Substitutions in an antibody Fv modelled against a bacterial OmpR/PhoB-type domain-containing protein

The target, an OmpR/PhoB-type domain-containing protein (residues unprefixed): MAQRGEYVGKLIVLSLDESEKIIYDKIMKIVGESDICVDKTLLKEQEPMRIGELYIQSEQHKVLKRDQEVRLTNIEFRILYVLALHQGSILSKEQIYNFVWNGEYLRDDSNITSHIRRLRKKIEDDPSRPEYIQTVRGVGYRMNMVKKE

The starting Fv (heavy chain H: and light chain L:, each numbered sequentially): VH: DVQLQESGPSLVKPSQTLSLTCSVTGDSVSLYDWSWIRKFPGNRLEYMGYVWPVGLTYYNPSLKSRISITRDTSKNQYYLDLNSVTTEDTATYYCANGGLDYWGQGTLVTVSA VL: DIVLTQSPATLSVTPGNSVSLSCRASQSVDNDLHWYQQKSHESPRLLIKAASTRASGIPSRFSGSGSGTDFTLSINSVETEDFGMYFCQQSYINPLTFGGGTKLEIK

Predicted complex (target, then binder):
Amino acid sequence: MAQRGEYVGKLIVLSLDESEKIIYDKIMKIVGESDICVDKTLLKEQEPMRIGELYIQSEQHKVLKRDQEVRLTNIEFRILYVLALHQGSILSKEQIYNFVWNGEYLRDDSNITSHIRRLRKKIEDDPSRPEYIQTVRGVGYRMNMVKKE
Amino acid sequence: DVQLQESGPSLVKPSQTLSLTCSVTGDSVSLYDWSWIRKFPGNRLEYMGYVWPVGLTYYNPSLKSRISITRDTSKNQYYLDLNSVTTEDTATYYCANGGLDYWGQGTLVTVSA
Amino acid sequence: DIVLTQSPATLSVTPGNSVSLSCRASQSVDNDLHWYQQKSHESPRLLIKAASTRASGIPSRFSGSGSGTDFTLSINSVETEDFGMYFCQQSYINPLTFGGGTKLEIK
Repeated sequence: MAQRGEYVGKLIVLSLDESEKIIYDKIMKIVGESDICVDKTLLKEQEPMRIGELYIQSEQHKVLKRDQEVRLTNIEFRILYVLALHQGSILSKEQIYNFVWNGEYLRDDSNITSHIRRLRKKIEDDPSRPEYIQTVRGVGYRMNMVKKE
Repeated sequence: DVQLQESGPSLVKPSQTLSLTCSVTGDSVSLYDWSWIRKFPGNRLEYMGYVWPVGLTYYNPSLKSRISITRDTSKNQYYLDLNSVTTEDTATYYCANGGLDYWGQGTLVTVSA
Repeated sequence: DIVLTQSPATLSVTPGNSVSLSCRASQSVDNDLHWYQQKSHESPRLLIKAASTRASGIPSRFSGSGSGTDFTLSINSVETEDFGMYFCQQSYINPLTFGGGTKLEIK
């Protein structure tokens, strides 16, 4: 990170305490709506996530459904993870692409829709009526808010 | 115009930790995947792991808890730590981006008593 | 792990002739198969990505084909600078894996 100060078109570093939470939330919302990738290592985002019957072992890049491992491709896991990390929020195809491929590396130009179709076949009980990965027509995709006791 | 360069020791004793640095220029370490790969004598390549921009790391299970990949965005560098090395860890170590289309020059590390 | 088996291990060719190098995956990797060249004392260089797409700056004499489990790198009219090692690599499932390589040599 750069030193604190005013830099045109570069990096800004802010030190915010708990009394400044409103400012923090506004900044994170703006960043979350952009194509800029955020390094969440400083935010300790490697904790496991549980969504309904899915258990996402973030650190191991593994997914369990009802305690059974679901083998995902590299791209499928990345899509699932990003959607789970932003559970309840709609991510456009462009946002998913940028999170998964980082935009500037032409690593894989595969259609996001194709990858999501294959991911649904692996994690949804009925891929034609998905409970987890919802399509929001004309906007993008969302991980549903699946209540758990 | 991304450039990567490995640096670190060329000789490490068994049971020690192998620590390497990759210096990245021409792009930001915080925005992309960054990987470590090694090539053993006999031309066998092994993918060691990566750090993803969202902060998640992946490590080849063959290396289990011996490997750590970290980064320092203020220095635009990322690092490899490989613990408890043996002579079987003798290899040329490369840093590379996630797409494996930009590679460093490689650094030979010999593990010997 | 997905095993990539390259054949032949060594391929001798006279410059000007064409060759084909094979990579077979132990299970389907769709099109997530990539080809690299590594000359002596150099780092690997990406030639072909996603089975058939040439990387930036790669001459048109290099081409890739195949999908699923069987892949081919073709070099039309081999030039002297093409001699060296060739590796395939899959990015379909972690861990990423490489093939054992094919050495392309003169004669």

All structures and outcomes described here are model predictions, and none was tested experimentally.

Trial 1. Substituting H:Tyr32 to Arg in CDR-H1 gave a design that outperformed the starting Fv in silico, and it became the current lead. The tyrosine had rested against Asn102 and Glu104 in a target loop, whereas the arginine only grazed Asn102 in a shifted pose. A positive charge might suit the neighbourhood of Glu104, but no salt bridge appeared, and the contacts did not explain the gain.

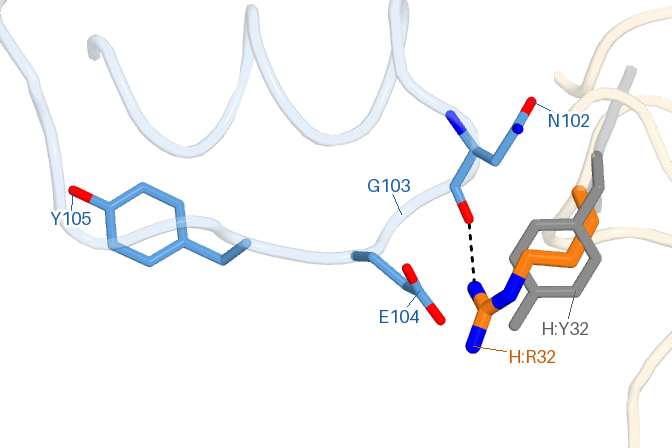
H:Tyr32 to Arg near Asn102 and Glu104, with the old side chain gray, the new one orange and target residues blue. Only one of the repeated predictions is pictured each time, with dashes for its possible hydrogen bonds; some don't hold up in repeat predictions, and the text doesn't count them.

Trial 2. With H:Leu56 to Phe in CDR-H2, the design ranked far lower than the current lead. The leucine had nestled among Gln46, Ser58, His61 and Tyr81, and the variant could not be placed reliably on the target. This site probably accommodated a branched aliphatic side chain more easily than a larger, rigid ring.

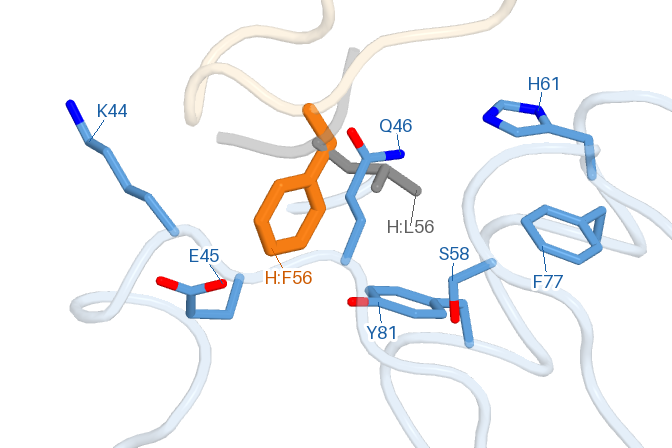
H:Leu56 to Phe among Gln46, Ser58, His61, Phe77 and Tyr81.

Trial 3. H:Gly55 to Lys in CDR-H2, together with H:Gly98 to Gln in CDR-H3, came out far behind in the prediction. The glycines had made only glancing contact with Glu45 and Asn102, respectively, yet replacing them left the binding mode uncertain. Glycine permits tight turns and close approach, so either new side chain may have distorted or crowded its loop.

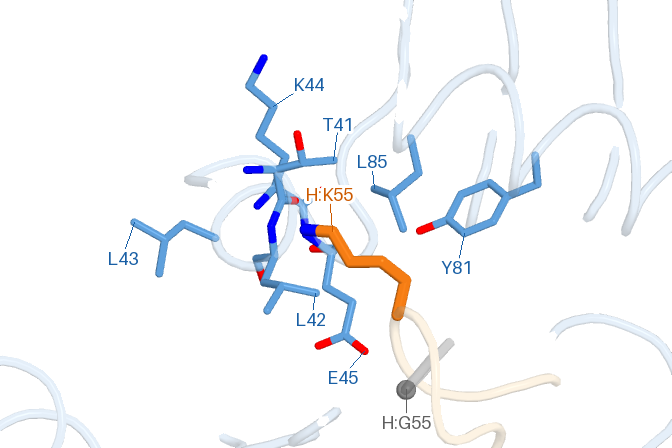
H:Gly55 to Lys near Lys44, Glu45 and Tyr81, with the variant laid onto the earlier design's pose.

Trial 4. The substitution H:Val54 to Ala in CDR-H2 produced a much poorer predicted binder. The valine had lain against the helical residues Tyr81 and Phe99, and no dependable pose was found with alanine. Removing two methyl groups presumably left too little nonpolar surface to cover these aromatic rings.

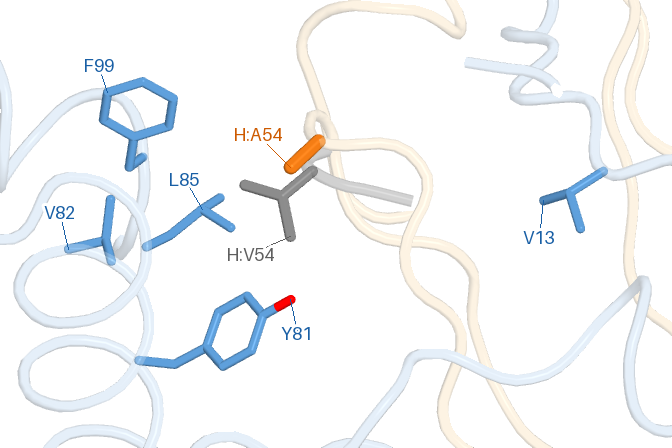
H:Val54 to Ala beside Tyr81, Val82 and Phe99.

Trial 5. A variant combining the reversion H:Arg32 to Tyr with H:Trp52 to Glu, H:Gly55 to Asn and H:Tyr58 to Thr in CDR-H2 underperformed heavily in silico. The tryptophan had covered Arg78, Tyr81, Val82 and Phe99, and H:Tyr58 had leaned on His61; the other two contacts were marginal. The variant had no well-defined placement. Exchanging a broad ring for a charge on a largely nonpolar surface was a plausible cause, although it was not isolated.

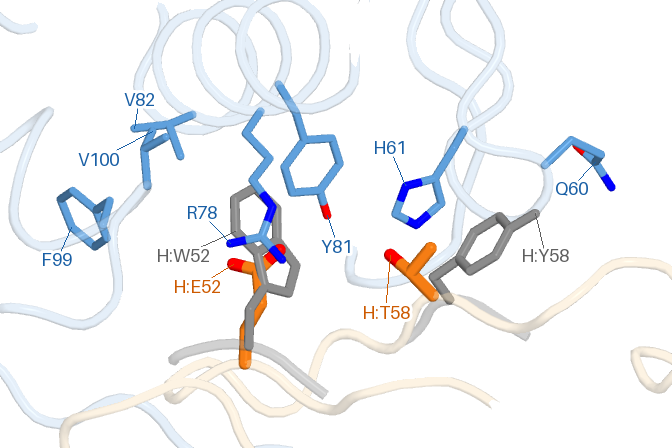
H:Trp52 to Glu and H:Tyr58 to Thr near His61, Arg78, Tyr81 and Phe99, with the variant laid onto the earlier design's pose.

Trial 6. Combining H:Leu31 to Asn and H:Arg32 to Glu in CDR-H1, H:Gly98 to Ser in CDR-H3 and L:Asn94 to Glu in CDR-L3 gave a far lower rank. The three heavy-chain residues had brushed Asn102, and L:Asn94 had brushed His61 and Asn74. No credible complex emerged afterwards. H:Glu32 may have been repelled by Glu104, but these faint contacts singled out no cause.

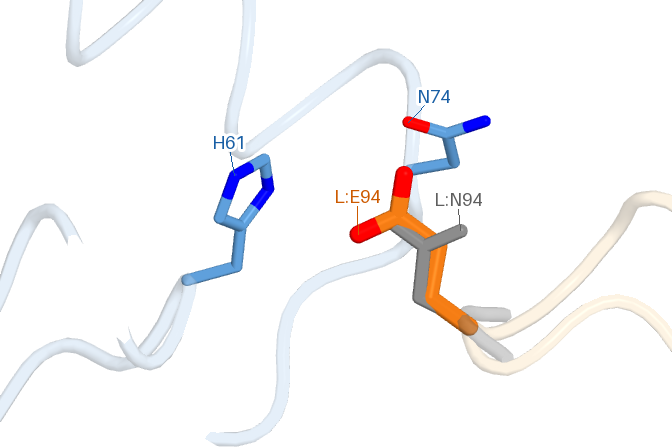
L:Asn94 to Glu beside His61 and Asn74, with the variant laid onto the earlier design's pose.

Trial 7. H:Tyr58 to Asp, made alone in CDR-H2, fell far behind the current lead in the prediction. The tyrosine had sat against His61 on a target strand, and the aspartate variant could not be docked with confidence. Like the threonine tried earlier, aspartate was probably too short and polar to replace a ring there.

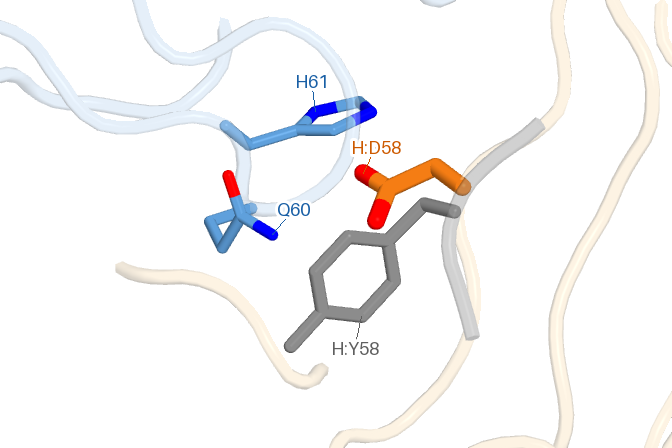
H:Tyr58 to Asp beside Gln60 and His61, with the variant laid onto the earlier design's pose.

Trial 8. Pairing H:Pro53 to Leu in CDR-H2 with L:Asp30 to Arg in CDR-L1 yielded a better predicted binder, and both were carried forward in the current lead. Neither original residue had touched the target consistently. In the shifted pose, H:Leu53 reached Phe99 and Asn102, while L:Arg30 lay against Arg118 despite their like charges. H:Arg32 also gained packing and a salt bridge with Glu104. The added contact area may have outweighed the repulsion, though neither substitution could be credited separately.

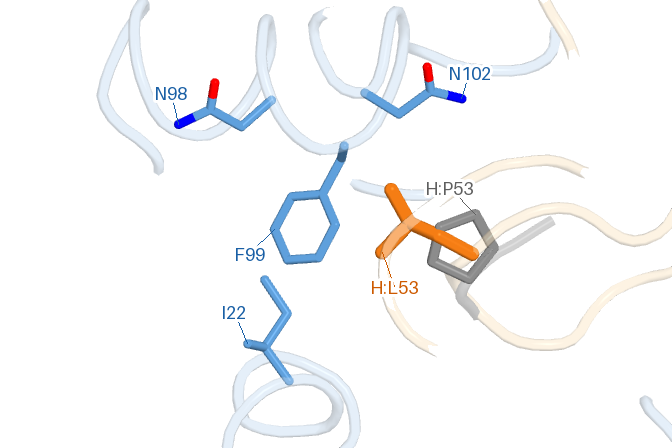
H:Pro53 to Leu near Asn98, Phe99 and Asn102, with the old binder laid onto the new pose.

Trial 9. H:Asp33 to Phe in CDR-H1, with H:Trp52 to Phe in CDR-H2, ranked far below the current lead. The aspartate had formed a salt bridge with Arg78 and a hydrogen bond with Asn102. The tryptophan had added a hydrogen bond with the Phe99 backbone to its broad packing. Phenylalanine side chains could supply none of these polar bonds, which may explain why the pose became uncertain.

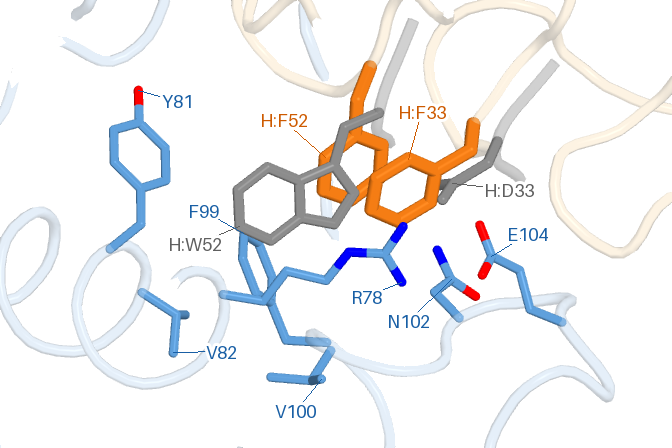
H:Asp33 to Phe and H:Trp52 to Phe near Arg78, Tyr81, Phe99 and Asn102.

Trial 10. The framework substitution L:Lys49 to Gly ranked about level with the current lead and was not retained. A faint contact with Leu106 disappeared, as did the packing and salt bridge between H:Arg32 and Glu104 and the packing of H:Trp52 on Phe99. Neither the lysine nor that salt bridge therefore seemed essential.

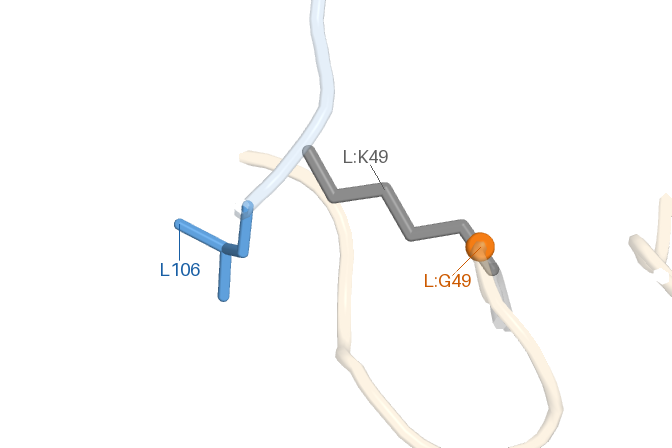
L:Lys49 to Gly beside Leu106.

Trial 11. Together, H:Ser30 to Asn and H:Asp33 to Phe in CDR-H1, H:Gly99 to Ala in CDR-H3 and L:Ile93 to Ser in CDR-L3 underperformed by a wide margin in silico. The serine had made no lasting contact, the glycine had skimmed Glu104 and Tyr105, and the isoleucine had skimmed Leu72, Thr73 and Asn74. The variant's placement was unreliable. As in trial 9, the acidic partner of Arg78 had been removed, which suggested a shared cause without establishing it.

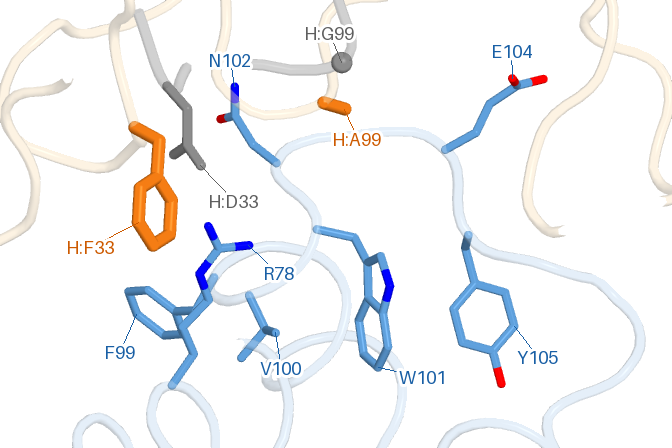
H:Asp33 to Phe and H:Gly99 to Ala near Arg78, Asn102, Glu104 and Tyr105.

Trial 12. A variant carrying L:His34 to Leu in CDR-L1, L:Lys49 to Gly in the framework, and L:Ser91 to Asp and L:Leu96 to Asn in CDR-L3 came out ahead in the prediction and became the current lead. As the pose shifted, L:Leu34 lost the histidine's packing on Tyr105. L:Asp91 exchanged the serine's hydrogen bond to Tyr105 for a salt bridge with Arg107 and a backbone hydrogen bond to Asn74. L:Asn96 hydrogen-bonded to Asn74, which the leucine had only grazed, and the unchanged L:Asn94 gained a backbone bond there too. L:Gly49 remained marginal to Leu106. The new polar network probably contributed, although the substitutions succeeded only as a tested group.

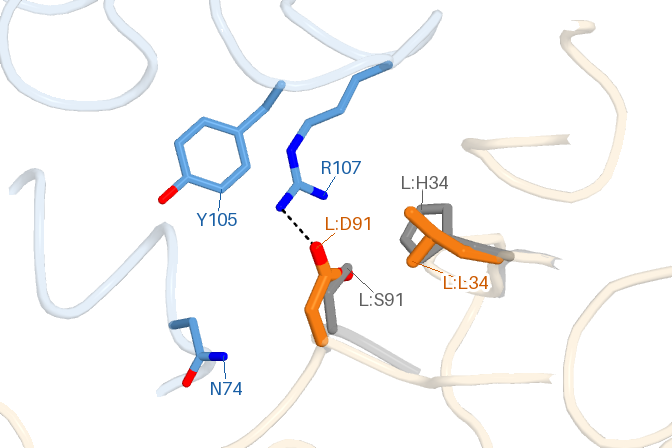
L:Ser91 to Asp and L:His34 to Leu near Asn74, Tyr105 and Arg107.

Trial 13. H:Arg32 to Val and H:Asp33 to Glu in CDR-H1, with L:Asp91 to Arg and L:Ile93 to Trp in CDR-L3, made a much poorer predicted binder. The pose moved, and H:Val32 met Asn102 instead of Glu104. H:Glu33 kept the Arg78 salt bridge but lost the hydrogen bonds to Glu104 and Tyr105. L:Arg91 paired with Glu104, giving up Arg107 and Asn74, while L:Trp93 spread from Thr73 onto Arg71 and Leu72. H:Tyr50 and H:Trp52 also lost packing on Arg78 and Phe99, respectively. The new contacts apparently could not compensate for those lost.

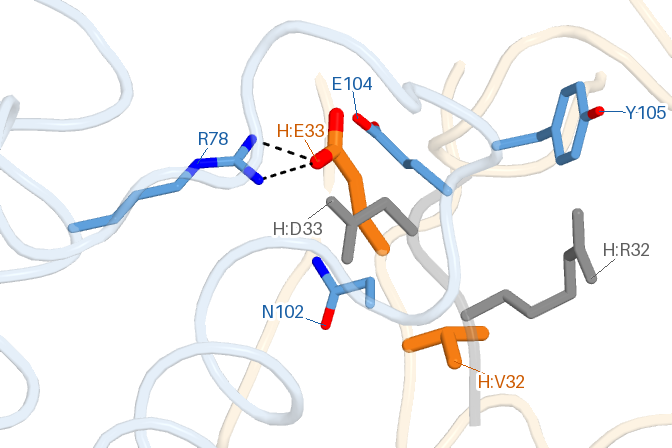
H:Asp33 to Glu and H:Arg32 to Val near Arg78, Asn102, Glu104 and Tyr105.

Trial 14. The reversion L:Gly49 to Lys, combined with L:Asn94 to Ser in CDR-L3, ranked lower than the current lead. The pose shifted and the light touch on Leu106 was lost, but the serine preserved both the backbone and side-chain hydrogen bonds to Asn74. The contacts offered no clear explanation for the decline.

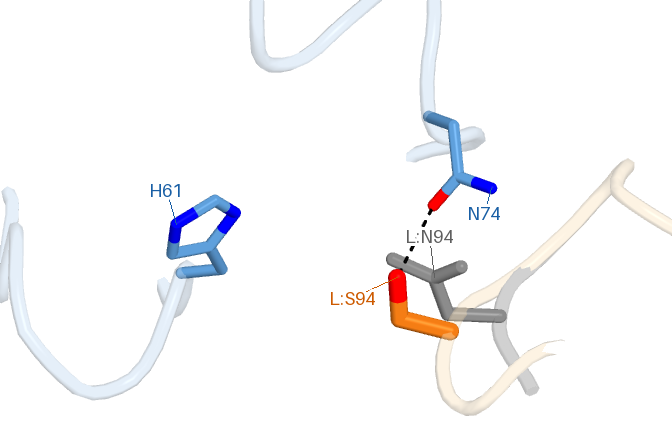
L:Asn94 to Ser beside His61 and Asn74.

The best design overall came from trial 12. It ranked far higher than the starting Fv, with a confidently predicted interface, and carried H:Arg32, H:Leu53, L:Arg30, L:Leu34, L:Gly49, L:Asp91 and L:Asn96.

Its sequence was: VH: DVQLQESGPSLVKPSQTLSLTCSVTGDSVSLRDWSWIRKFPGNRLEYMGYVWLVGLTYYNPSLKSRISITRDTSKNQYYLDLNSVTTEDTATYYCANGGLDYWGQGTLVTVSA VL: DIVLTQSPATLSVTPGNSVSLSCRASQSVRNDLLWYQQKSHESPRLLIGAASTRASGIPSRFSGSGSGTDFTLSINSVETEDFGMYFCQQDYINPNTFGGGTKLEIK

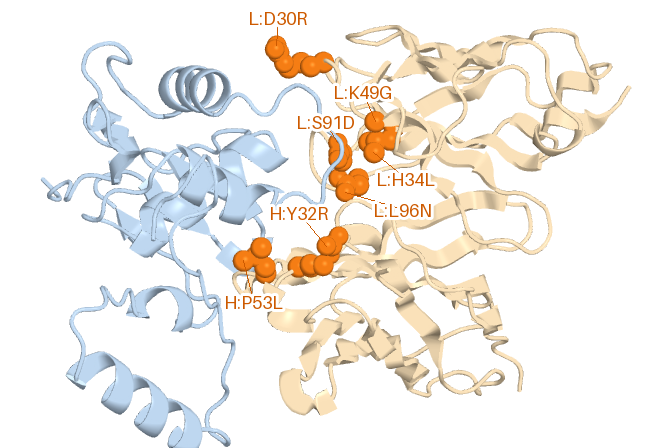
The final complex, with the target pale blue, the binder pale orange and side chains that differ from the start as orange spheres.

Against this target, the predictions favored close nonpolar packing from CDR-H2: H:Trp52, H:Leu53 and H:Val54 over the surface around Tyr81, Phe99 and Asn102, with H:Leu56 and the ring of H:Tyr58 against His61. They also favored short acidic side chains facing two target arginines, H:Asp33 at Arg78 and L:Asp91 at Arg107, along with the amides of L:Asn94 and L:Asn96 at Asn74 and the long H:Arg32 beside Glu104. The clearest changes to avoid were enlarging H:Leu56 to Phe, shrinking H:Val54 to Ala and replacing H:Tyr58 with Asp, each of which was strongly disfavored alone. Replacing H:Asp33, H:Trp52 or the glycines of CDR-H2 and CDR-H3 also fared poorly in the predictions, though only in combinations that left their individual roles uncertain.